# Editing a nanobody against a horseshoe crab DPF motif protein

The target is cysteine-rich DPF motif domain-containing protein 1-like isoform X1 from Limulus polyphemus, or possibly one domain of it. The site is a largely hydrophobic surface of strands and loops with a few acidic residues.

Target sequence: MEQATGDENNDENCCRKFTCYMCGMTETFHYFGKRPPFLKSILFLEDVYLAKDPFSPAGEGIFLLLGGHCSLCKNIVCQAEECSIYFSKRFCLSCAKDNSLQFPPELRKAIKMSST

Starting nanobody: EVQLVESGGGVVQPGGSLRLSCAASGSLLSLHDVAWYRQAPGKQRELVALIYPGLATYSADSVKGRFTISRVNAKDTVYLQMNSLRPEDTALYYCYMRRLRRRGADDYWGQGTLVTVSS

Backbone model:
């Protein structure tokens, strides 16, 4: 039994926060893991952070993939192309640049185009 | 700038199949959430299928088992395979990409490709 004063709202300790190591983007996430219970046919190959998509048309209720952990440095990074790339696993852009020759040519171009 | 171009629409008999393609310029589809939406006359636009970067797919209940979204990273192309088509699948089909940024997200829509299912 838990009686919140007023509502169970806006308390920072109640919020599950996702903060990107690369850009500082902070959002509330609603699920972290590989097998969200609401999407039984989905197979995530690594743990991901999902949030309800506030921009879903007509209340579709789909989830936005916020990002995950860099497979090399383990920092939390968002899906923005200036912050990370995905190739079998997620890599922050910094680690991707340091290991660029291990990526296929099309991703190497994206790594270069996403940075200065 | 990012542009999405759909192709593969057409006229098909009930029970037939079509494969729609979505290609991008200015960004890699393989890095973003990509979806197919459709809009039939007099109806709201609805999500048909969604593919996450290299991970997983979702299909709406109305098309589950009949439509499959997929991705070929070497070609940077997302497909919608549509099987067992029915007249109610007639619609304009849109490729949609969400590009996450530091301050929210950009939405990109293609111009649409028409699918007509009729005898």

Numbering runs sequentially along each chain and follows no antibody scheme. All structures and binding effects here are computed predictions, not experimental results. Each step edits the template, meaning the best binder so far, and is compared with it.

## Step 1: Position 32

With glutamate in place of His32, predicted affinity falls sharply. The CDR1 histidine rests against the target's Glu81, whereas the variant cannot be placed reliably on the target. Repulsion between neighboring carboxylates is a likely cause. The template is unchanged.

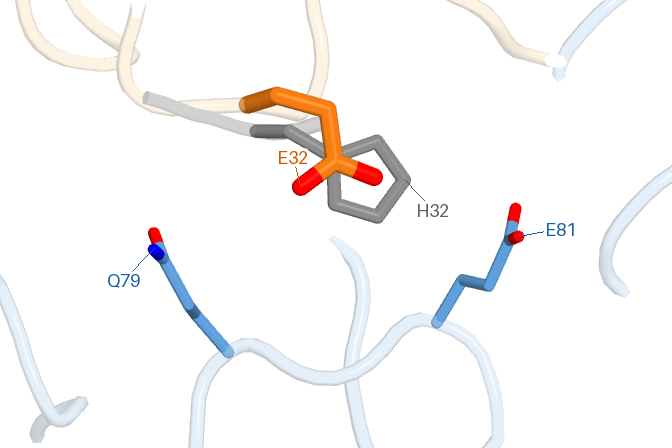
Glutamate in place of His32 near target Gln79 and Glu81, with the old side chain gray, the new one orange and target residues blue. Dashes in these pictures mark polar contacts in a single prediction; the text goes by what most predictions agree on, which may be fewer bonds.

## Step 2: Positions 31 and 53

Isoleucine in place of Leu31, together with valine in place of Pro53, is predicted to impair binding. Leu31 in CDR1 lies against target Ile85, and Pro53 in CDR2 against target Gln79 and Tyr86. Both replacements branch close to the backbone and might fit poorly, but no dependable complex emerges to show this. Neither is kept.

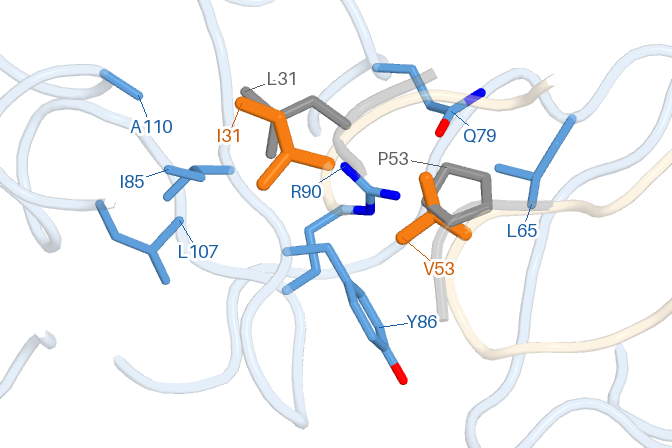
Isoleucine in place of Leu31 and valine in place of Pro53, with target Gln79, Ile85 and Tyr86.

## Step 3: Positions 27 and 56

A variant with glycine in place of Ser27 and valine in place of Ala56 ranks lower. Ser27 only grazes target Glu81, while Ala56 sits against target Phe44. Glycine could loosen CDR1 or valine could crowd the aromatic ring; the new binding geometry is too uncertain to tell. Both are dropped.

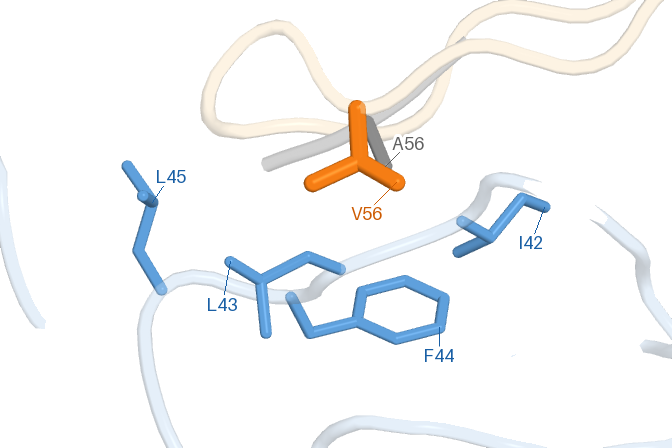
Valine in place of Ala56, with target Ile42 and Phe44.

## Step 4: Positions 54 and 55

Asparagine in place of Gly54 and phenylalanine in place of Leu55 have a strongly negative predicted effect. The original CDR2 residues merely brush target Tyr86 and Leu45, respectively, and the variant has no well-defined placement. Such light contacts explain little, so loop shape may be responsible. The template stays.

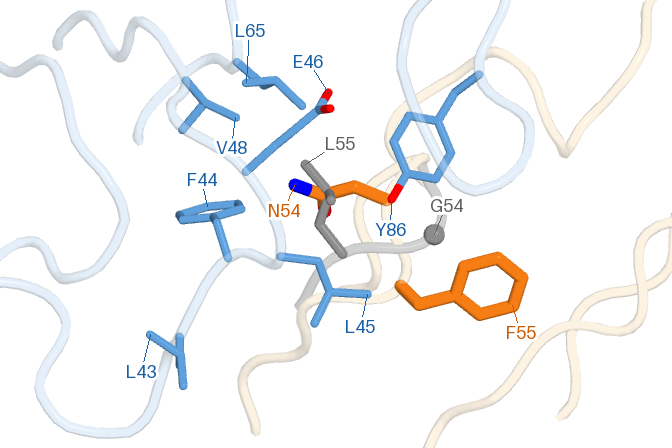
Asparagine in place of Gly54 and phenylalanine in place of Leu55, with target Leu45 and Tyr86.

## Step 5: Positions 30 and 98

Predicted affinity decreases with tyrosine in place of Ser30 and isoleucine in place of Arg98. Ser30 has no consistent partner, but Arg98 in CDR3 forms a salt bridge with target Asp53 and leans on target Leu64. Isoleucine cannot make that bridge, although with a second edit and an unreliable complex, the loss cannot be pinned on it. Neither edit stays.

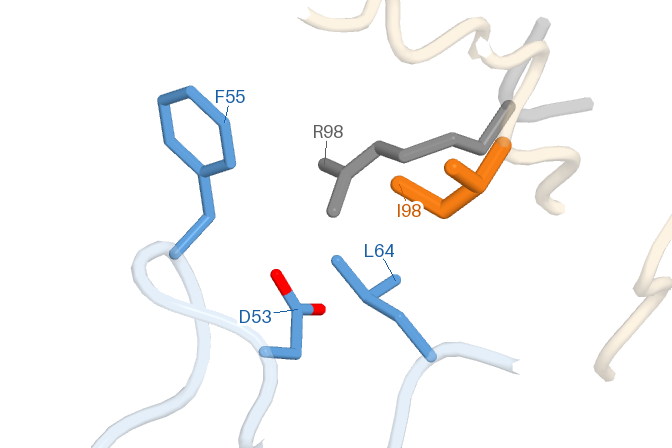
Isoleucine in place of Arg98, with target Asp53, Phe55 and Leu64.

## Step 6: Position 53

Threonine in place of Pro53 ranks much lower. The proline's fit against target Gln79 and Tyr86 gives way to an ill-defined binding mode. Since this edit stands alone, it points to the proline itself, whose compact ring probably both fills the space and restrains CDR2. Pro53 remains.

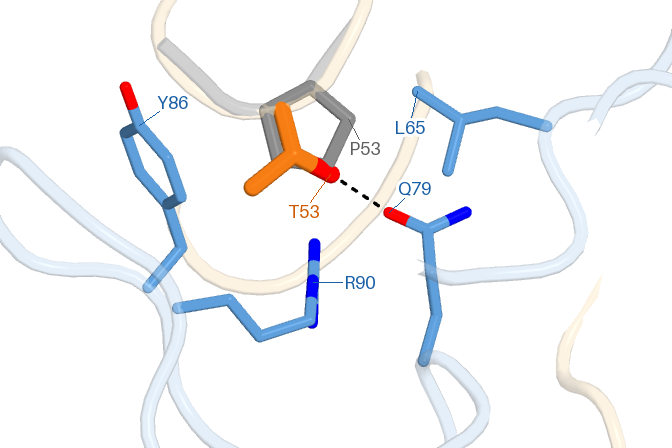
Threonine in place of Pro53, with target Leu65, Gln79, Tyr86 and Arg90.

## Step 7: Positions 33 and 54

Lysine in place of Asp33, combined with serine in place of Gly54, is predicted to impair binding severely. Asp33 hydrogen-bonds to the target's Leu65 backbone and Gln79, and lysine's side chain cannot act as a hydrogen-bond acceptor there. The glycine beside target Tyr86 is also lost, and no trustworthy model separates the two effects. Both edits are discarded.

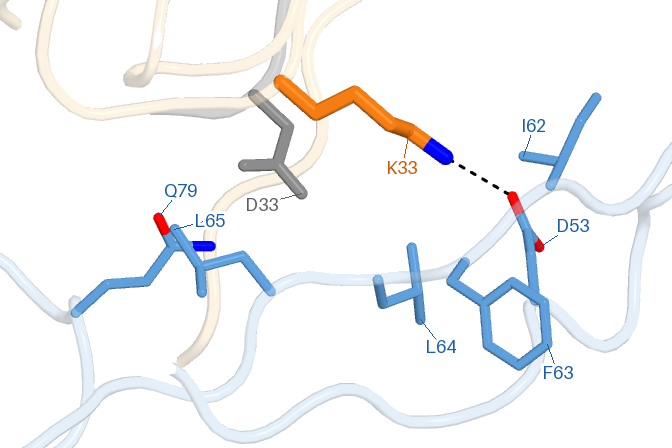
Lysine in place of Asp33, with target Leu64, Leu65 and Gln79.

## Step 8: Positions 31 and 53

With isoleucine in place of both Leu31 and Pro53, predicted affinity falls steeply. The original contacts with target Ile85, Gln79 and Tyr86 have no reliably modelled counterpart. This variant differs from that of step 2 only at position 53 and fares worse, suggesting that extra bulk there is unwelcome. The template is retained.

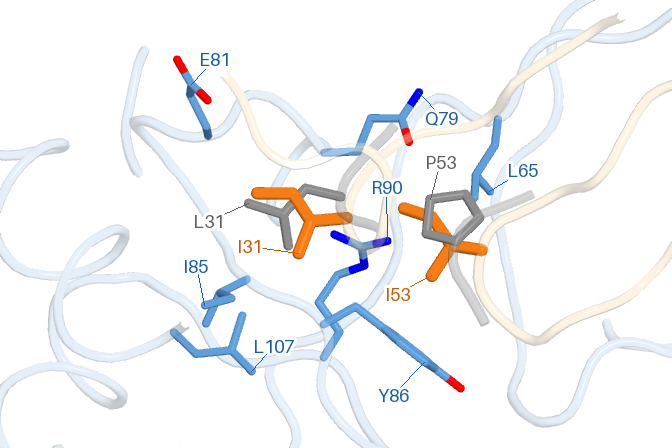
Isoleucine in place of Leu31 and Pro53, with target Gln79, Ile85 and Tyr86.

## Step 9: Positions 33 and 98

The predicted effect of phenylalanine in place of Asp33 and lysine in place of Arg98 is strongly negative. Lysine preserves the charge that pairs with target Asp53, but phenylalanine cannot hydrogen-bond to target Leu65 or Gln79. That makes position 33 the likelier culprit, though the edits are not separated and the complex is uncertain. Neither carries forward.

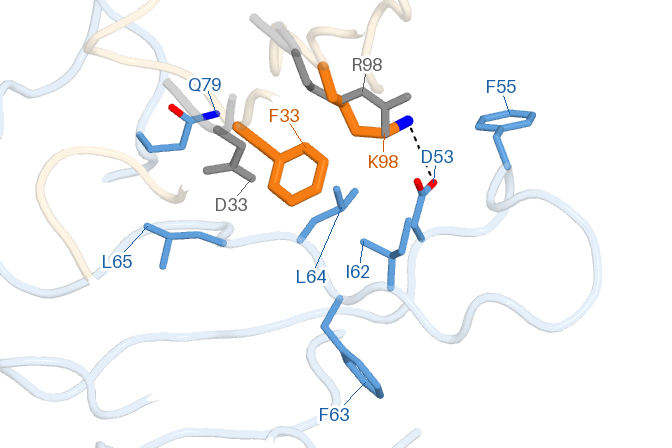
Phenylalanine in place of Asp33 and lysine in place of Arg98, with target Asp53, Leu65 and Gln79.

## Step 10: Position 54

Tyrosine in place of Gly54 ranks lower. Glycine only skims target Tyr86, and the added ring yields no convincing arrangement. Asparagine and serine also appeared in losing variants, alongside other edits, so the turn may need glycine's backbone freedom. Gly54 stays.

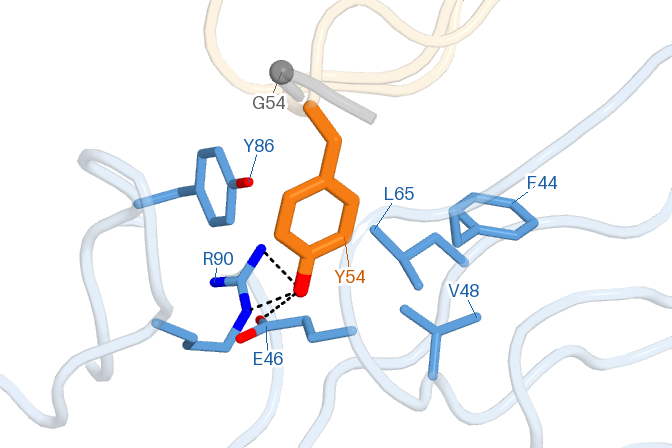
Tyrosine in place of Gly54, with target Phe44, Leu65 and Tyr86.

## Step 11: Position 99

With lysine in place of Arg99, predicted affinity increases. Both residues form a salt bridge from CDR3 to target Glu81, so the contacts do not explain the difference. Lysine's smaller charged group may simply fit more easily. This variant becomes the template.

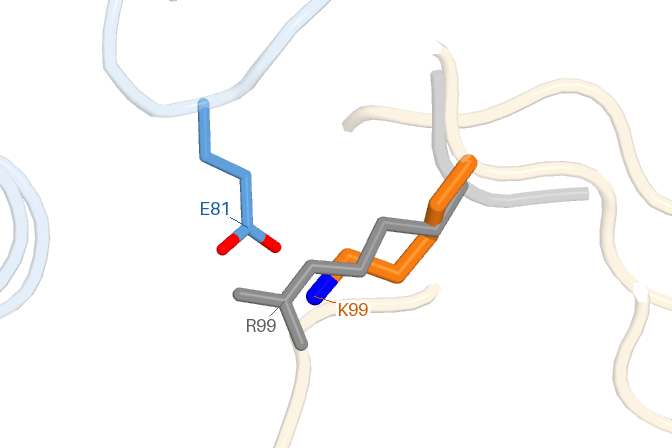
Lysine in place of Arg99, with target Glu81.

## Step 12: Position 52

Glutamate in place of Tyr52 is predicted to impair binding greatly. In the template, this CDR2 tyrosine nestles among target Ile42, Phe44, Phe63 and Leu65 and hydrogen-bonds to the Phe63 backbone. The variant finds no dependable placement, probably because it trades a well-packed ring for a charge in a greasy pocket. Tyr52 is kept.

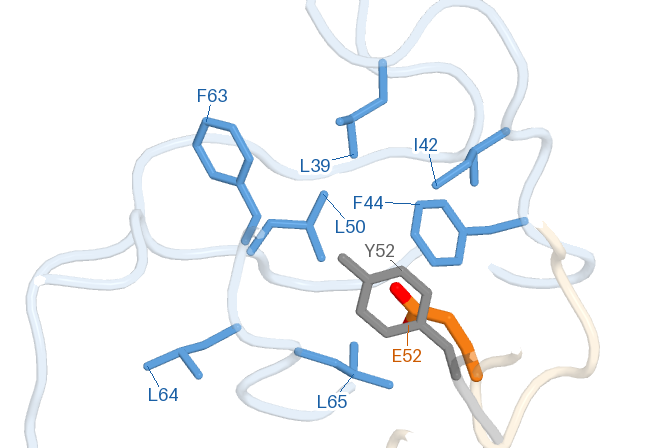
Glutamate in place of Tyr52, with target Ile42, Phe44, Phe63 and Leu65.

## Step 13: Positions 31 and 102

Glutamine in place of Leu31 and lysine in place of Arg102 have a positive predicted effect. In this template, Leu31 touches target Glu81, Ile85 and Tyr86. Glutamine gives up the first two, stays against Tyr86 and adds a hydrogen bond to its backbone.

In CDR3, Lys102 repeats the arginine's packing and backbone hydrogen bond with target Cys23, while the binder's Tyr52 stops packing against target Phe63. The glutamine's new bond is a plausible source of the gain, but it is not tested alone. Both edits enter the template.

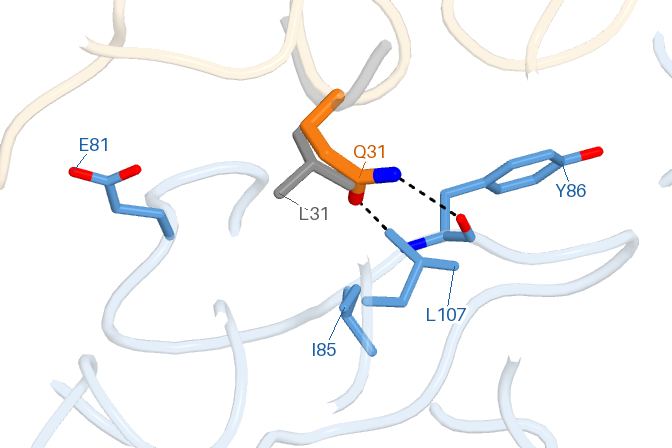
Glutamine in place of Leu31, with target Glu81, Ile85 and Tyr86.

## Step 14: Positions 57 and 98

Predicted affinity rises with tyrosine in place of Thr57 and valine in place of Arg98. Thr57 in CDR2 grazes target Ser41 and Ile42, and tyrosine grazes only Ile42. Valine keeps the contact with target Leu64 but gives up the salt bridge to target Asp53. Elsewhere, Tyr52 gains packing against target Leu50, and Lys102 loses its hydrogen bond to target Cys23.

The salt bridge is evidently dispensable here, and a compact nonpolar group may be enough beside Leu64. Neither edit can take sole credit, and both join the template.

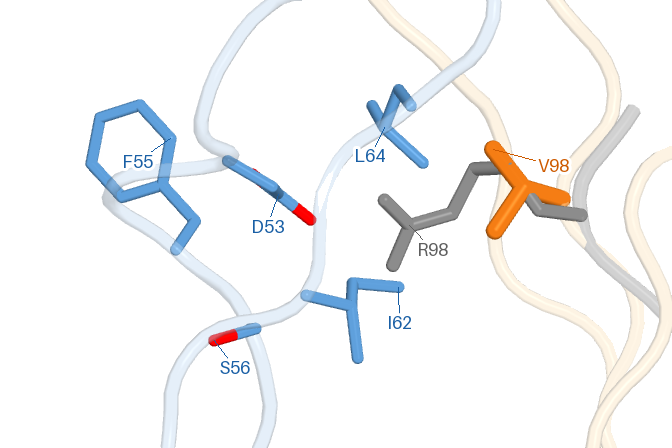
Valine in place of Arg98, with target Asp53, Ile62 and Leu64.

## Step 15: Position 27

With lysine in place of Ser27, the design ranks lower. By now the serine hydrogen-bonds to target Glu81, and lysine replaces that bond with packing and a salt bridge. This looks attractive, but the binder's His32 and Lys99 already engage Glu81, so another long, charged side chain may cost more than it returns. Ser27 stays.

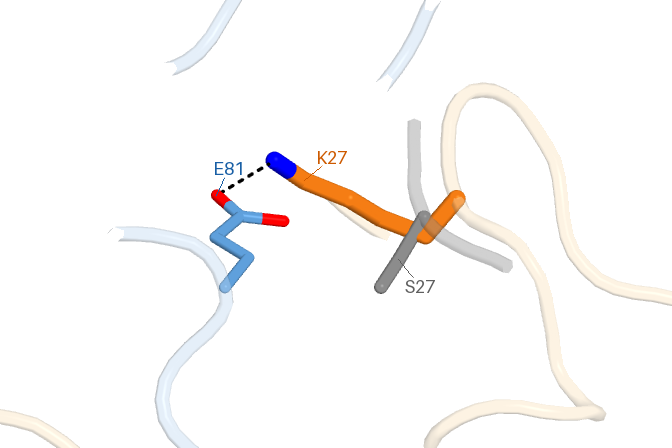
Lysine in place of Ser27, with target Glu81.

## Step 16: Positions 31 and 102

Leucine in place of Gln31 and arginine in place of Lys102 make predicted affinity fall sharply. Leucine touches target Glu81 but loses the glutamine's packing and backbone bond with target Tyr86, and Tyr52 loses contact with target Leu50. Arginine regains the hydrogen bond to target Cys23, which is not enough to compensate.

This reversal of step 13 supports that pair of edits and hints that Gln31 matters more, although they again change together. The template keeps both Gln31 and Lys102.

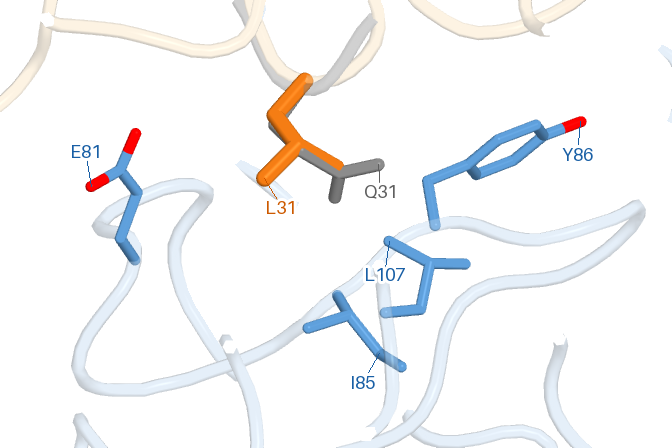
Leucine in place of Gln31, with target Glu81, Ile85 and Tyr86.

## Step 17: Positions 32 and 53

A design with asparagine in place of His32 and valine in place of Pro53 ranks far lower. His32 packs against and hydrogen-bonds to target Glu81, whereas asparagine makes no lasting contact. Valine keeps the proline's contact with target Tyr86 but not with Gln79.

The binder's Leu55 now rests on target Leu45, but the Ser27 bond to target Glu81 and the Tyr52 contact with target Leu50 disappear. Either edit could be shifting the loops, and neither is kept.

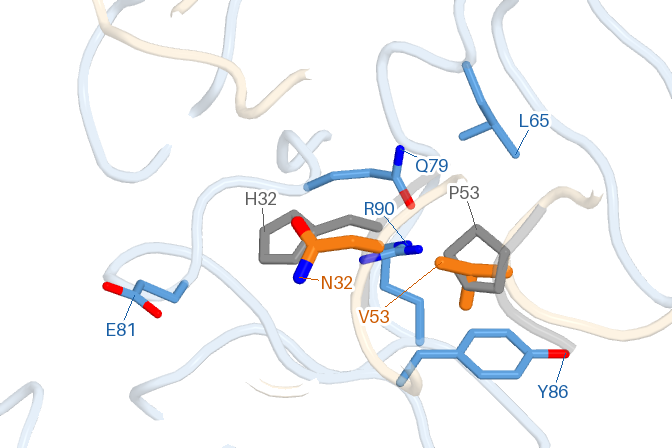
Asparagine in place of His32 and valine in place of Pro53, with target Gln79, Glu81 and Tyr86.

## Step 18: Positions 31 and 33

For phenylalanine in place of Gln31 and alanine in place of Asp33, the predicted effect is strongly negative. Neither new side chain can supply the original hydrogen bonds, from Gln31 to the target's Tyr86 backbone and from Asp33 to its Leu65 backbone and Gln79. Losing those anchors may explain why the complex becomes poorly defined. The template stands.

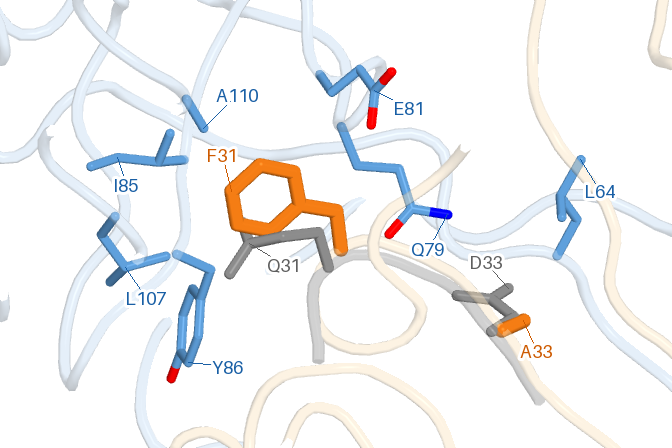
Phenylalanine in place of Gln31 and alanine in place of Asp33, with target Gln79, Glu81 and Tyr86.

## The resulting design

The best design comes from step 14 and carries Gln31, Tyr57, Val98, Lys99 and Lys102. It ranks far higher than the starting nanobody, and its interface is modelled with confidence.

Final sequence: EVQLVESGGGVVQPGGSLRLSCAASGSLLSQHDVAWYRQAPGKQRELVALIYPGLAYYSADSVKGRFTISRVNAKDTVYLQMNSLRPEDTALYYCYMVKLRKRGADDYWGQGTLVTVSS

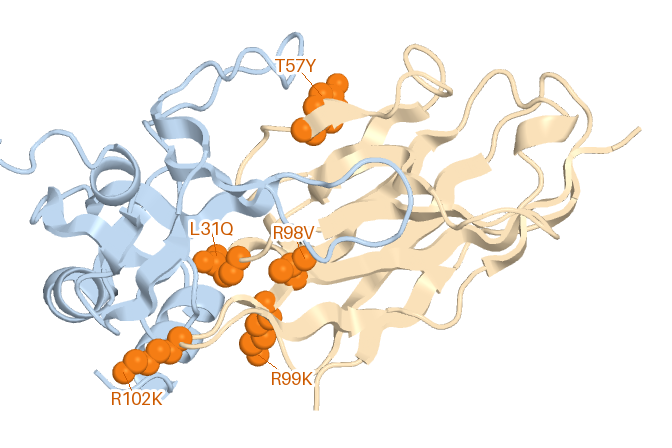
The final complex, with the target pale blue, the binder pale orange and side chains that differ from the start as orange spheres.

## What this target wants from a binder

The predictions favor an aromatic residue at binder position 52, with tyrosine lying among target Ile42, Phe44, Leu50 and Leu65 and bonding to the Phe63 backbone. Nearby, they favor Pro53 against target Gln79 and Tyr86, followed by Gly54. Nonpolar contacts extend this core, with Val98 on target Leu64 and Leu100 on target Leu66. The framework also contributes in the model, through Leu47 and Leu50 on target Ile62, and Tyr37 and Trp109 on target Pro57, though these go untested.

In CDR1, the predictions favor well-placed polar groups: Gln31 for the target's Tyr86 backbone, and Asp33 for its Leu65 backbone and Gln79. Target Glu81 is best served by Ser27, His32 and Lys99 together.

They disfavor acids at binder positions 32 and 52, lysine at 27, and the tested replacements of Pro53 and Gly54. Every variant lacking Asp33 also ranks far lower, though always with a second edit. Salt bridges alone are a poor guide here, since the design that adds one to Glu81 ranks lower and a design that gives up the one to Asp53 ranks higher.